Mutations in a nanobody directed at a Sebaldella ArsR-family regulator

The surface under study is a largely helical stretch near the C-terminus of an ArsR-family transcriptional regulator from Sebaldella, together with a neighbouring patch from earlier in the chain. It mixes hydrophobic side chains with polar and charged ones. The binder is a nanobody of 119 residues. Nothing here is measured in a laboratory: every structure and every outcome is a computed prediction.

Target sequence: MISKILKCIAQEDVLRILNLINCKKTISEDELNEVLNMPSFEIHKHIKELINLEVIIDREIDRKEVYFFNSAFVKKFKFFEVLMNELENENLYVLDMRNLRK

Starting nanobody: QVQLAETGGGLVQPGGARTLSCAASESIKSLNFIGWYRQAPGKPRELVAEILGRTFTFYGDSLKGRFTISRDNAANTVNLQMNNLAPEDTALYYCNAYRFRPFDIDEYWGQGTQVTVSS

Predicted starting complex, target first:
């Protein structure tokens, strides 16, 4: 289980998605599309992988698909909060945060 | 609701230096962005400098090298050190901050502090 999670998270595009979820706590698919500048197909692929690994939860709120961290995952894997804090030390993820502001 | 209060403005001679300070009513650690904008008469408001997260600073294109932004966590302030001031730096300087929330982005502005560089 941990090996599959680490392989998924090691992908730069996945870390960018996780950083944006961490910033907003709940983020919409539209917000991800606007910031990441990657094909929607690739975003959906990564989201599906994260849901299958139980890292994030998807819900429909007001006819919008939204994503947030699974609290059970965050409680179980203590390393995750430390990892999210470390992304703020890297330029790519900081620029994504700036682009959320628009 | 975050309140931002600027201090440190005033009259300064060309070539002079000045430090602006922005105090926040809540912890500056809770803000995703905090920094300074300025607006000269008849011009649009422009970015001077901002801090994002723990380590990153961004400067307006023409201002890097003369201006330095820094965070003072103990005082809960963000400071703008301005060196080698010139008449074109005359403006109303605003503290600005953003906080990301689910489905929203809160934007905060101070009332501004005037910096006037004598010609």
């Amino acid at each position: 289980m941990i090996s599959k999670i680490l392989k998924c998270i090691a992908q730069e595009d996945v870390l960018r998605i996780l950083n944006l979820i961490n910033c907003k706590k709940t983020i919409s698919e539209d917000e991800l599309n606007e910031v990441l500048n990657m094909p929607s197909f690739e975003i959906h692929k990564h989201i599906k992988e994260l849901i299958n690994l139980e890292v994030i939860i998807d819900r429909e709120i007001d006819r919008k698909e939204v994503y947030f961290f699974n609290s059970a995952f965050v409680k179980k894997f203590k390393f995750f909060e430390v990892l999210m804090n470390e992304l703020e030390n890297e330029n790519l993820y900081v620029l994504d945060m700036r682009n959320l502001r628009k | 609701q975050v309140q931002l209060a600027e201090t440190g403005g005033g009259l300064v001679q060309p070539g002079g230096a000045r430090t602006l300070s922005c105090a926040a009513s809540e912890s500056i650690k809770s803000l995703n962005f905090i920094g300074w904008y300025r607006q000269a008469p008849g011009k649009p408001r422009e970015l001077v400098a901002e801090i994002l997260g723990r380590t990153f600073t961004f400067y307006g294109d023409s201002l890097k090298g003369r201006f330095t932004i820094s965070r003072d966590n103990a005082a809960n302030t963000v400071n703008l050190q301005m060196n080698n001031l010139a008449p074109e730096d005359t403006a109303l300087y605003y503290c600005n901050a953003y906080r990301f929330r689910p489905f929203d982005i809160d934007e905060y502005w101070g009332q501004g502090t005037q910096v006037t560089v004598s010609s």

Residues are numbered sequentially along each chain, with no antibody numbering scheme. Mutations are always in the binder, and each mutant is made from, and compared with, the running best.

(1) L52V shortens a hydrophobic side chain in CDR2. The starting design has no reliably modelled binding position, so no contacts can be assigned to L52. If we introduce L52V, we see much tighter predicted binding, and this mutant becomes the running best. The nanobody now settles on the target, with V52 against target V94, M97 and R98. A compact, branched side chain plausibly fits this helical face where the longer leucine does not, although there is no earlier interface to compare.

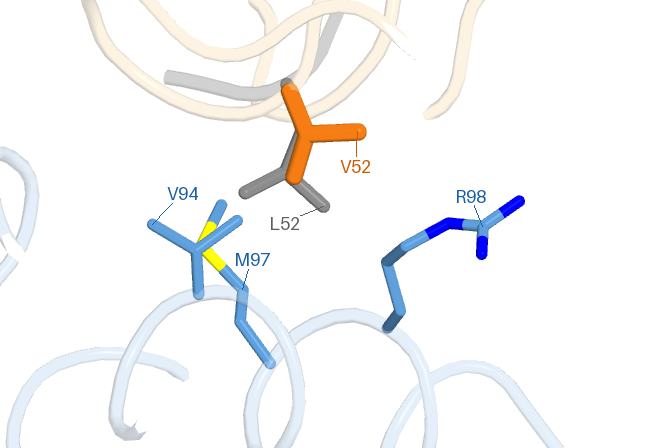
L52V beside target V94, M97 and R98, with the old side chain in gray, the new one in orange and the target's residues in blue. Only one of the repeated predictions is pictured each time, with dashes for its possible hydrogen bonds; the text goes by what most predictions agree on, which may be fewer bonds.

(2) R54Y+Y98T alters CDR2 and CDR3. Binder R54 rests against target N85, and binder Y98 against target R101. The mutant is classed as affinity-reducing in the prediction and is set aside. Y54 only grazes target E88, T98 still meets R101, and binder F100 loses its contact with target M97. Threonine offers an arginine less surface than a ring does, and tyrosine lacks arginine's flexible reach, so either mutation could be responsible.

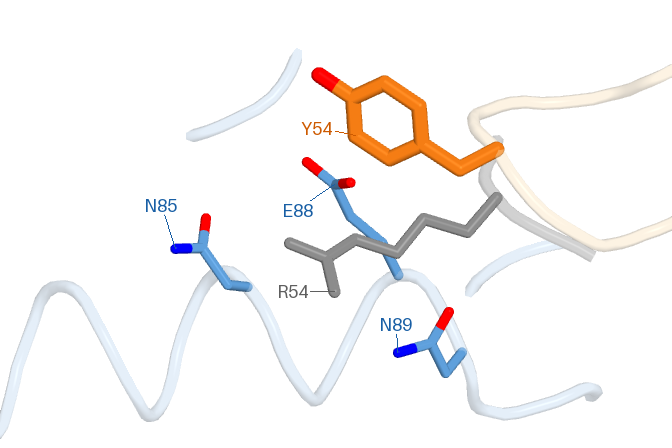
R54Y, shown with target N85, E88 and N89.

(3) N32S+F33Y changes adjacent CDR1 residues. N32 touches target M97, while F33 lies across target M97, R98 and R101. With both mutations in place, the target is predicted to be engaged far worse than by the running best, which is retained. The complex no longer takes a dependable shape. The added hydroxyl at position 33 may be hard to accommodate in a packed site, but its effect cannot be separated from the shortening at position 32.

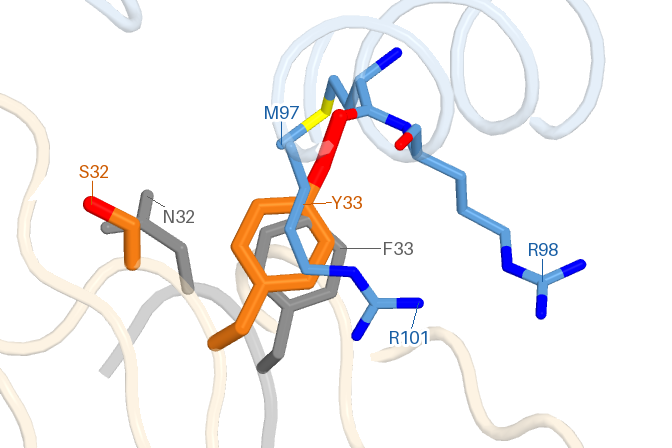
F33Y and N32S, shown with target M97, R98 and R101.

(4) F56W enlarges a CDR2 ring that covers target N89, E90, N91 and V94. Introducing it leaves predicted binding about steady, and it is not carried forward. W56 keeps these contacts and hydrogen-bonds to the backbone of target E88, while binder R54 gains a hydrogen bond to the backbone of target N85. This mostly polar edge seems to have room for a larger ring, but the extra bonds bring no clear benefit.

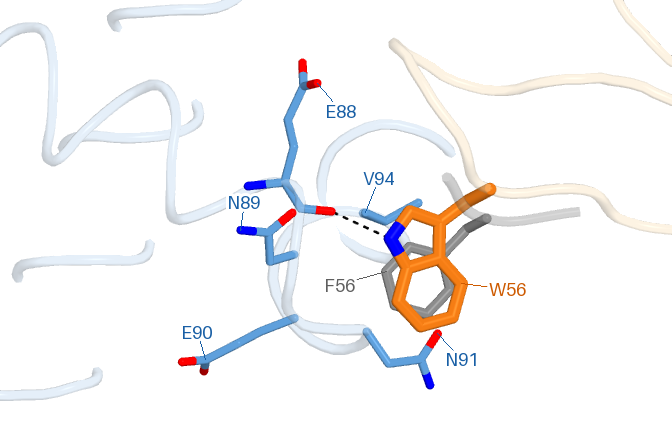
F56W, shown with target E88, N89, E90, N91 and V94.

(5) F58R puts a positive charge in place of a CDR2 ring that sits on target V94, L95 and R98. The predicted classification is strongly affinity-reducing, and the running best stands. No trustworthy arrangement of the two proteins remains. Arginine is probably a poor match here, since its charge would lie beside hydrophobic side chains and close to the like charge of R98.

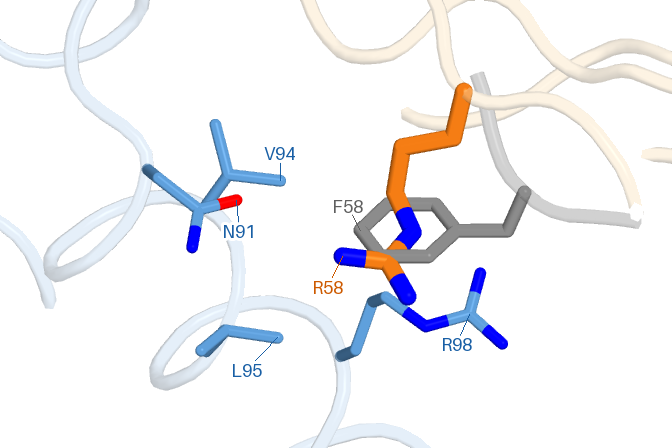
F58R, shown with target N91, V94, L95 and R98.

(6) F58Y+F100L adds a hydroxyl to the same ring on target V94, L95 and R98, and replaces a CDR3 phenylalanine that touches target C23, K24, M97, L100 and R101. With this pair in place, modelled engagement is far poorer than that of the running best, and the mutant is discarded. The binder's placement becomes uncertain. Leucine may fill the site at position 100 inadequately, or tyrosine may crowd the site at 58; the pair does not distinguish these explanations.

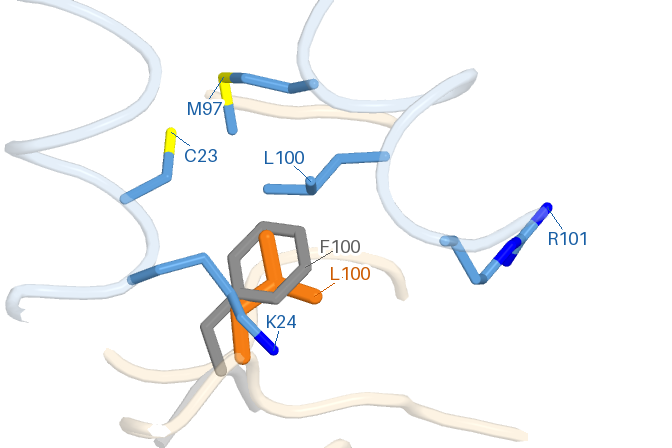
F100L, shown with target C23, K24, M97, L100 and R101.

(7) F100D changes only the CDR3 ring that bridges target C23 and K24 to M97, L100 and R101. If we introduce it, the computed result is much looser binding, so the running best is unchanged. The model cannot place this mutant with confidence. Although K24 and R101 might seem to invite an acid, the site probably depends on nonpolar packing against cysteine, methionine, leucine and the aliphatic stems of the basic residues, which a short carboxylate cannot supply.

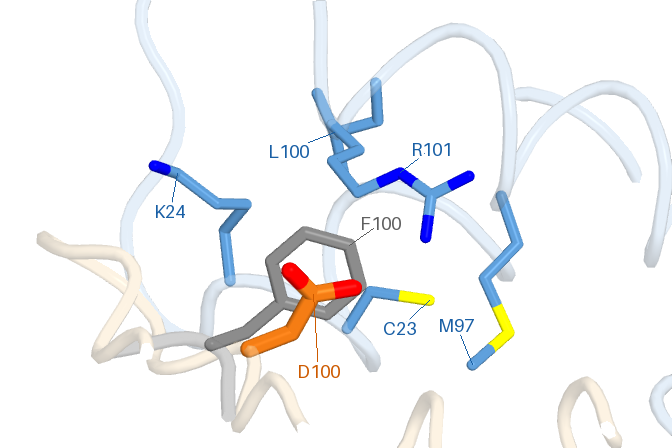
F100D laid onto the earlier design's pose, with target C23, K24, M97, L100 and R101.

(8) F100Y adds a hydroxyl to that ring, again at target C23, K24, M97, L100 and R101. This mutant is classed as affinity-reducing by prediction and is not kept. Y100 retains most of the packing and hydrogen-bonds to the backbone of M97 and R101, but no longer packs against M97. Binder N32 and V52 also lose M97, and binder R54 loses target N85. Accommodating the hydroxyl appears to shift the binder at the expense of packing. Together with the aspartate result, this suggests a preference for a purely nonpolar ring.

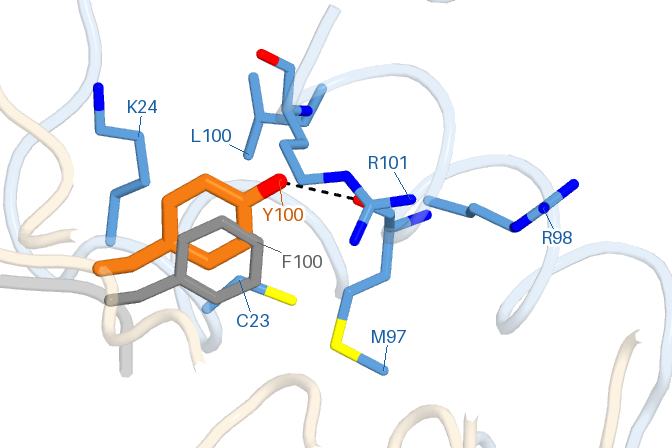
F100Y, shown with target C23, K24, M97, R98, L100 and R101.

(9) F58T replaces the ring on target V94, L95 and R98 with a small polar side chain. With F58T in place, the target is predicted to be engaged about as well as by the running best, which stays as it is. T58 gives up the ring's packing and hydrogen-bonds to R98, while binder N32 loses target M97 and binder V52 loses R98. The new bond may offset these losses. Position 58 thus need not be aromatic, and the arginine result more likely reflects charge or length than the missing ring.

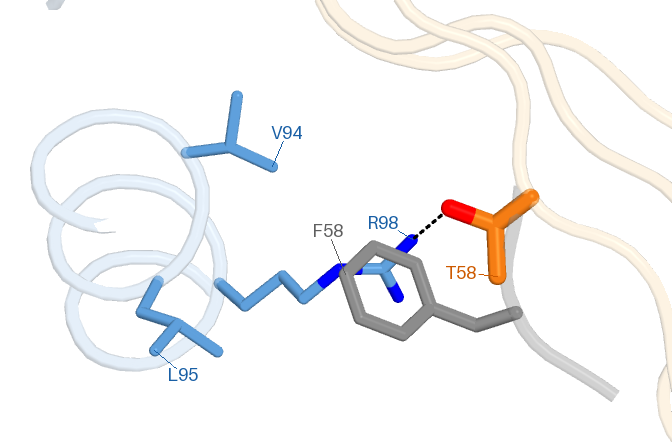
F58T, shown with target V94, L95 and R98.

(10) L31F+Y98F changes a CDR1 residue that has no persistent target contact and removes the hydroxyl from the CDR3 ring on target R101. Introducing the pair gives tighter predicted binding, and both mutations enter the running best. F31 makes no lasting contact either, and F98 remains on R101. Around it, binder N96 gains a hydrogen bond and binder E107 a salt bridge to R101, while binder I105 leaves that arginine. Binder R54 trades packing on target N85 for a hydrogen bond to its backbone, and the backbone of binder D104 loses its bond to target K24. Better polar pairing around R101 may explain the gain, but an indirect contribution from F31 cannot be excluded.

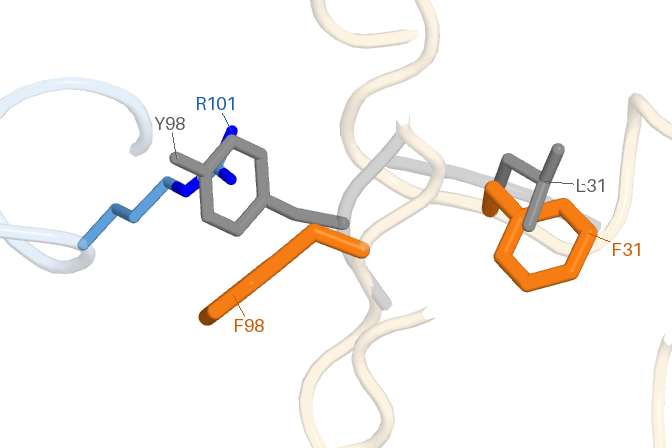
Y98F and L31F, shown with target R101.

(11) F33I+F56W replaces the CDR1 ring on target M97, R98 and R101 and enlarges the CDR2 ring on target N89, E90, N91 and V94. The predicted class is affinity-reducing, and neither mutation is adopted. I33 reaches only R101, while W56 keeps the old packing and again bonds to the backbone of target E88. Binder N96 and E107 lose their links to R101, and binder N32 leaves M97. New contacts from binder R54, D104 and I105 evidently do not compensate. Since F56W alone is neutral in the earlier background, the loss of the broad ring at 33 is the likelier cause.

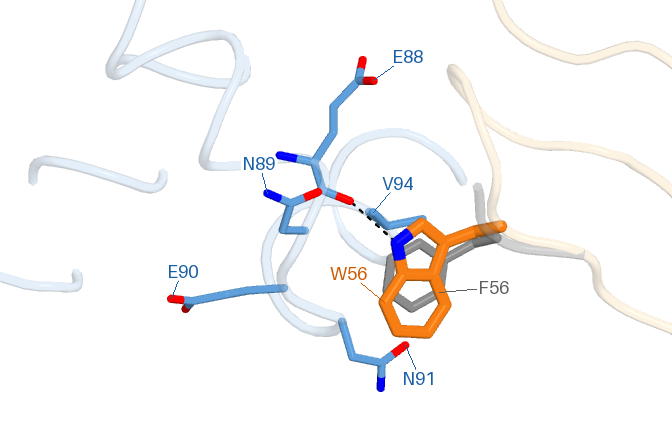
F56W, shown with target E88, N89, E90, N91 and V94.

(12) T55D places an acid at a CDR2 position that only brushes target E88. With it in place, modelled engagement matches that of the running best fairly closely, and the mutation is not retained. D55 has no sustained contact with the target, while binder R54 gains a hydrogen bond to target N89. The position seems peripheral enough for aspartate to avoid the like charge of E88.

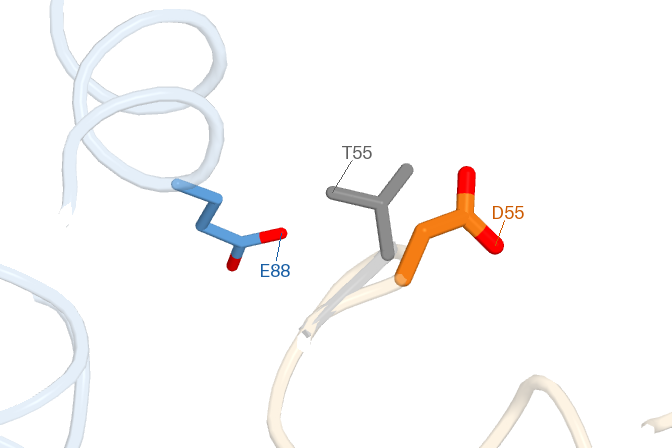
T55D, shown with target E88.

(13) N32F puts a large ring in place of the small CDR1 amide that touches target M97. If we introduce it, predicted binding is much looser, and the running best is kept. F32 lies against target C23 instead of M97. The contacts alone do not explain so large a loss, though the bulk may strain the loop or the fit beside it.

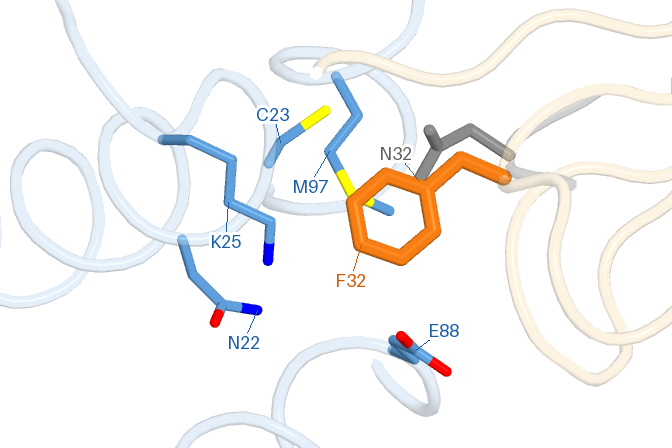
N32F, shown with target N22, C23, K25, E88 and M97.

(14) F56L+F103H replaces the CDR2 ring on target N89, E90, N91 and V94, and a CDR3 ring on target T26 and I61. The mutant is classed as affinity-reducing in the model and is dropped. L56 keeps these neighbours except N91, whereas H103 loses I61 and scarcely meets T26. Binder R54 exchanges its hydrogen bond to target N85 for packing on N85 and E88, binder T55 bonds to N89, and binder N32 leaves target M97. The more polar histidine may suit the patch at I61 poorly, although neither mutation is tested alone.

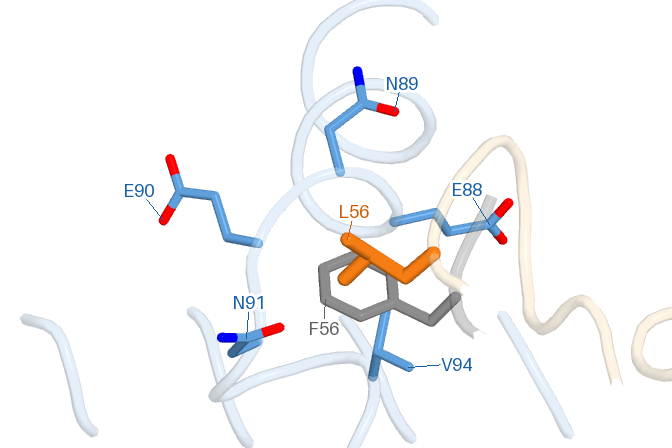
F56L, shown with target E88, N89, E90, N91 and V94.

(15) F98W enlarges the CDR3 ring that rests on target R101. With F98W in place, the target is predicted to be engaged less well than by the running best, which therefore stands. W98 still touches R101 and binder I105 returns to it, but binder N96 and E107 lose their polar links to this arginine. Binder R54 also loses its bond to the backbone of target N85. The N96 and E107 links are likewise absent with tyrosine at 98, suggesting that phenylalanine covers R101 while leaving room for its polar partners.

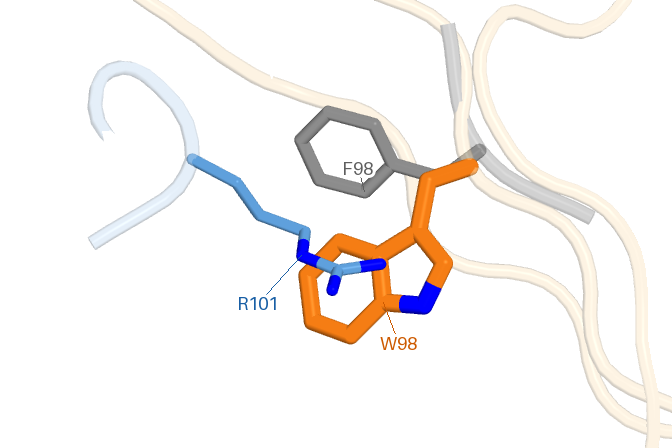
F98W, shown with target R101.

(16) F56V substitutes a small branched side chain for the ring on target N89, E90, N91 and V94. Introducing it tightens predicted binding, and the mutant becomes the running best. V56 touches only N89 and V94. Binder R54 now lies against target N85 and E88 and forms a backbone-to-backbone hydrogen bond with E88, in place of its bond to N85; binder N32 leaves target M97. The smaller residue may let CDR2 sit closer to the helix. Leucine brings similar R54 packing without that backbone bond, though any benefit there could be masked by F103H.

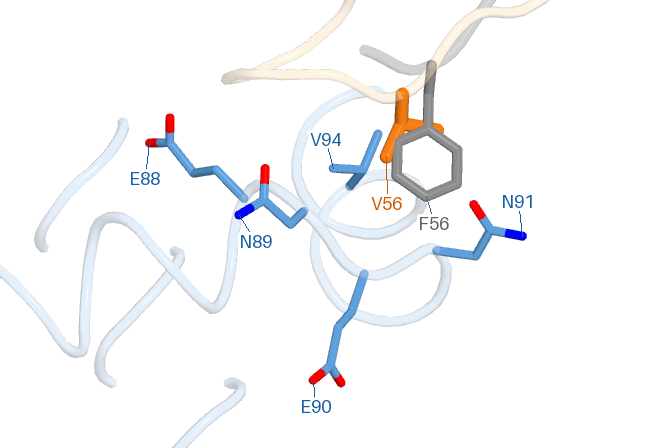
F56V, shown with target E88, N89, E90, N91 and V94.

The best design overall carries L31F+L52V+F56V+Y98F. It has a confidently modelled interface and is predicted to bind far better than the starting nanobody.

Final nanobody: QVQLAETGGGLVQPGGARTLSCAASESIKSFNFIGWYRQAPGKPRELVAEIVGRTVTFYGDSLKGRFTISRDNAANTVNLQMNNLAPEDTALYYCNAFRFRPFDIDEYWGQGTQVTVSS

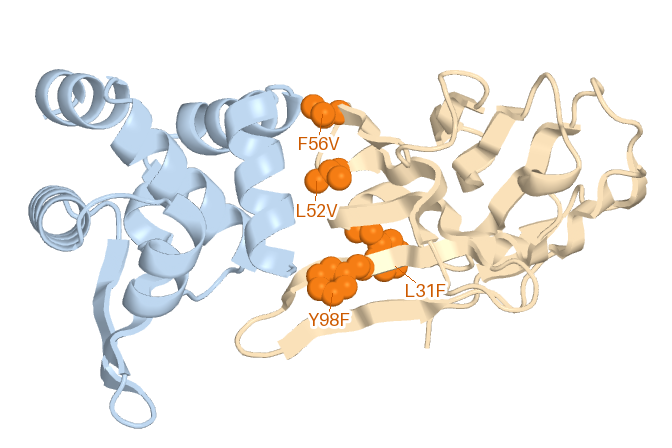
The whole final complex, with the target in pale blue, the binder in pale orange and the side chains that differ from the start as orange spheres.

The predictions favor a binder that covers the target's helical face at V94, M97, R98 and R101 with closely fitted nonpolar side chains and pairs the arginines with polar partners. In CDR2, this means valine at binder positions 52 and 56, with R54 and T55 following the edge formed by target N85, E88 and N89. Position 58 accepts phenylalanine or threonine, and position 55 tolerates aspartate. Phenylalanine is favored at binder positions 98 and 100 and, on the weaker evidence of paired mutations, at 33 and at 103, which reaches target T26 and I61. In the final model, binder E50 forms salt bridges with both R98 and R101, and binder N96 and E107 further secure R101, although none of these binder residues is varied.

The predictions argue against arginine at binder position 58, an acid or a ring hydroxyl at 100, tryptophan at 98 and a bulky ring at 32. On this surface, a larger side chain or an extra hydrogen bond is not enough to raise predicted affinity, and the favored residues appear to be those that also let their neighbours fit.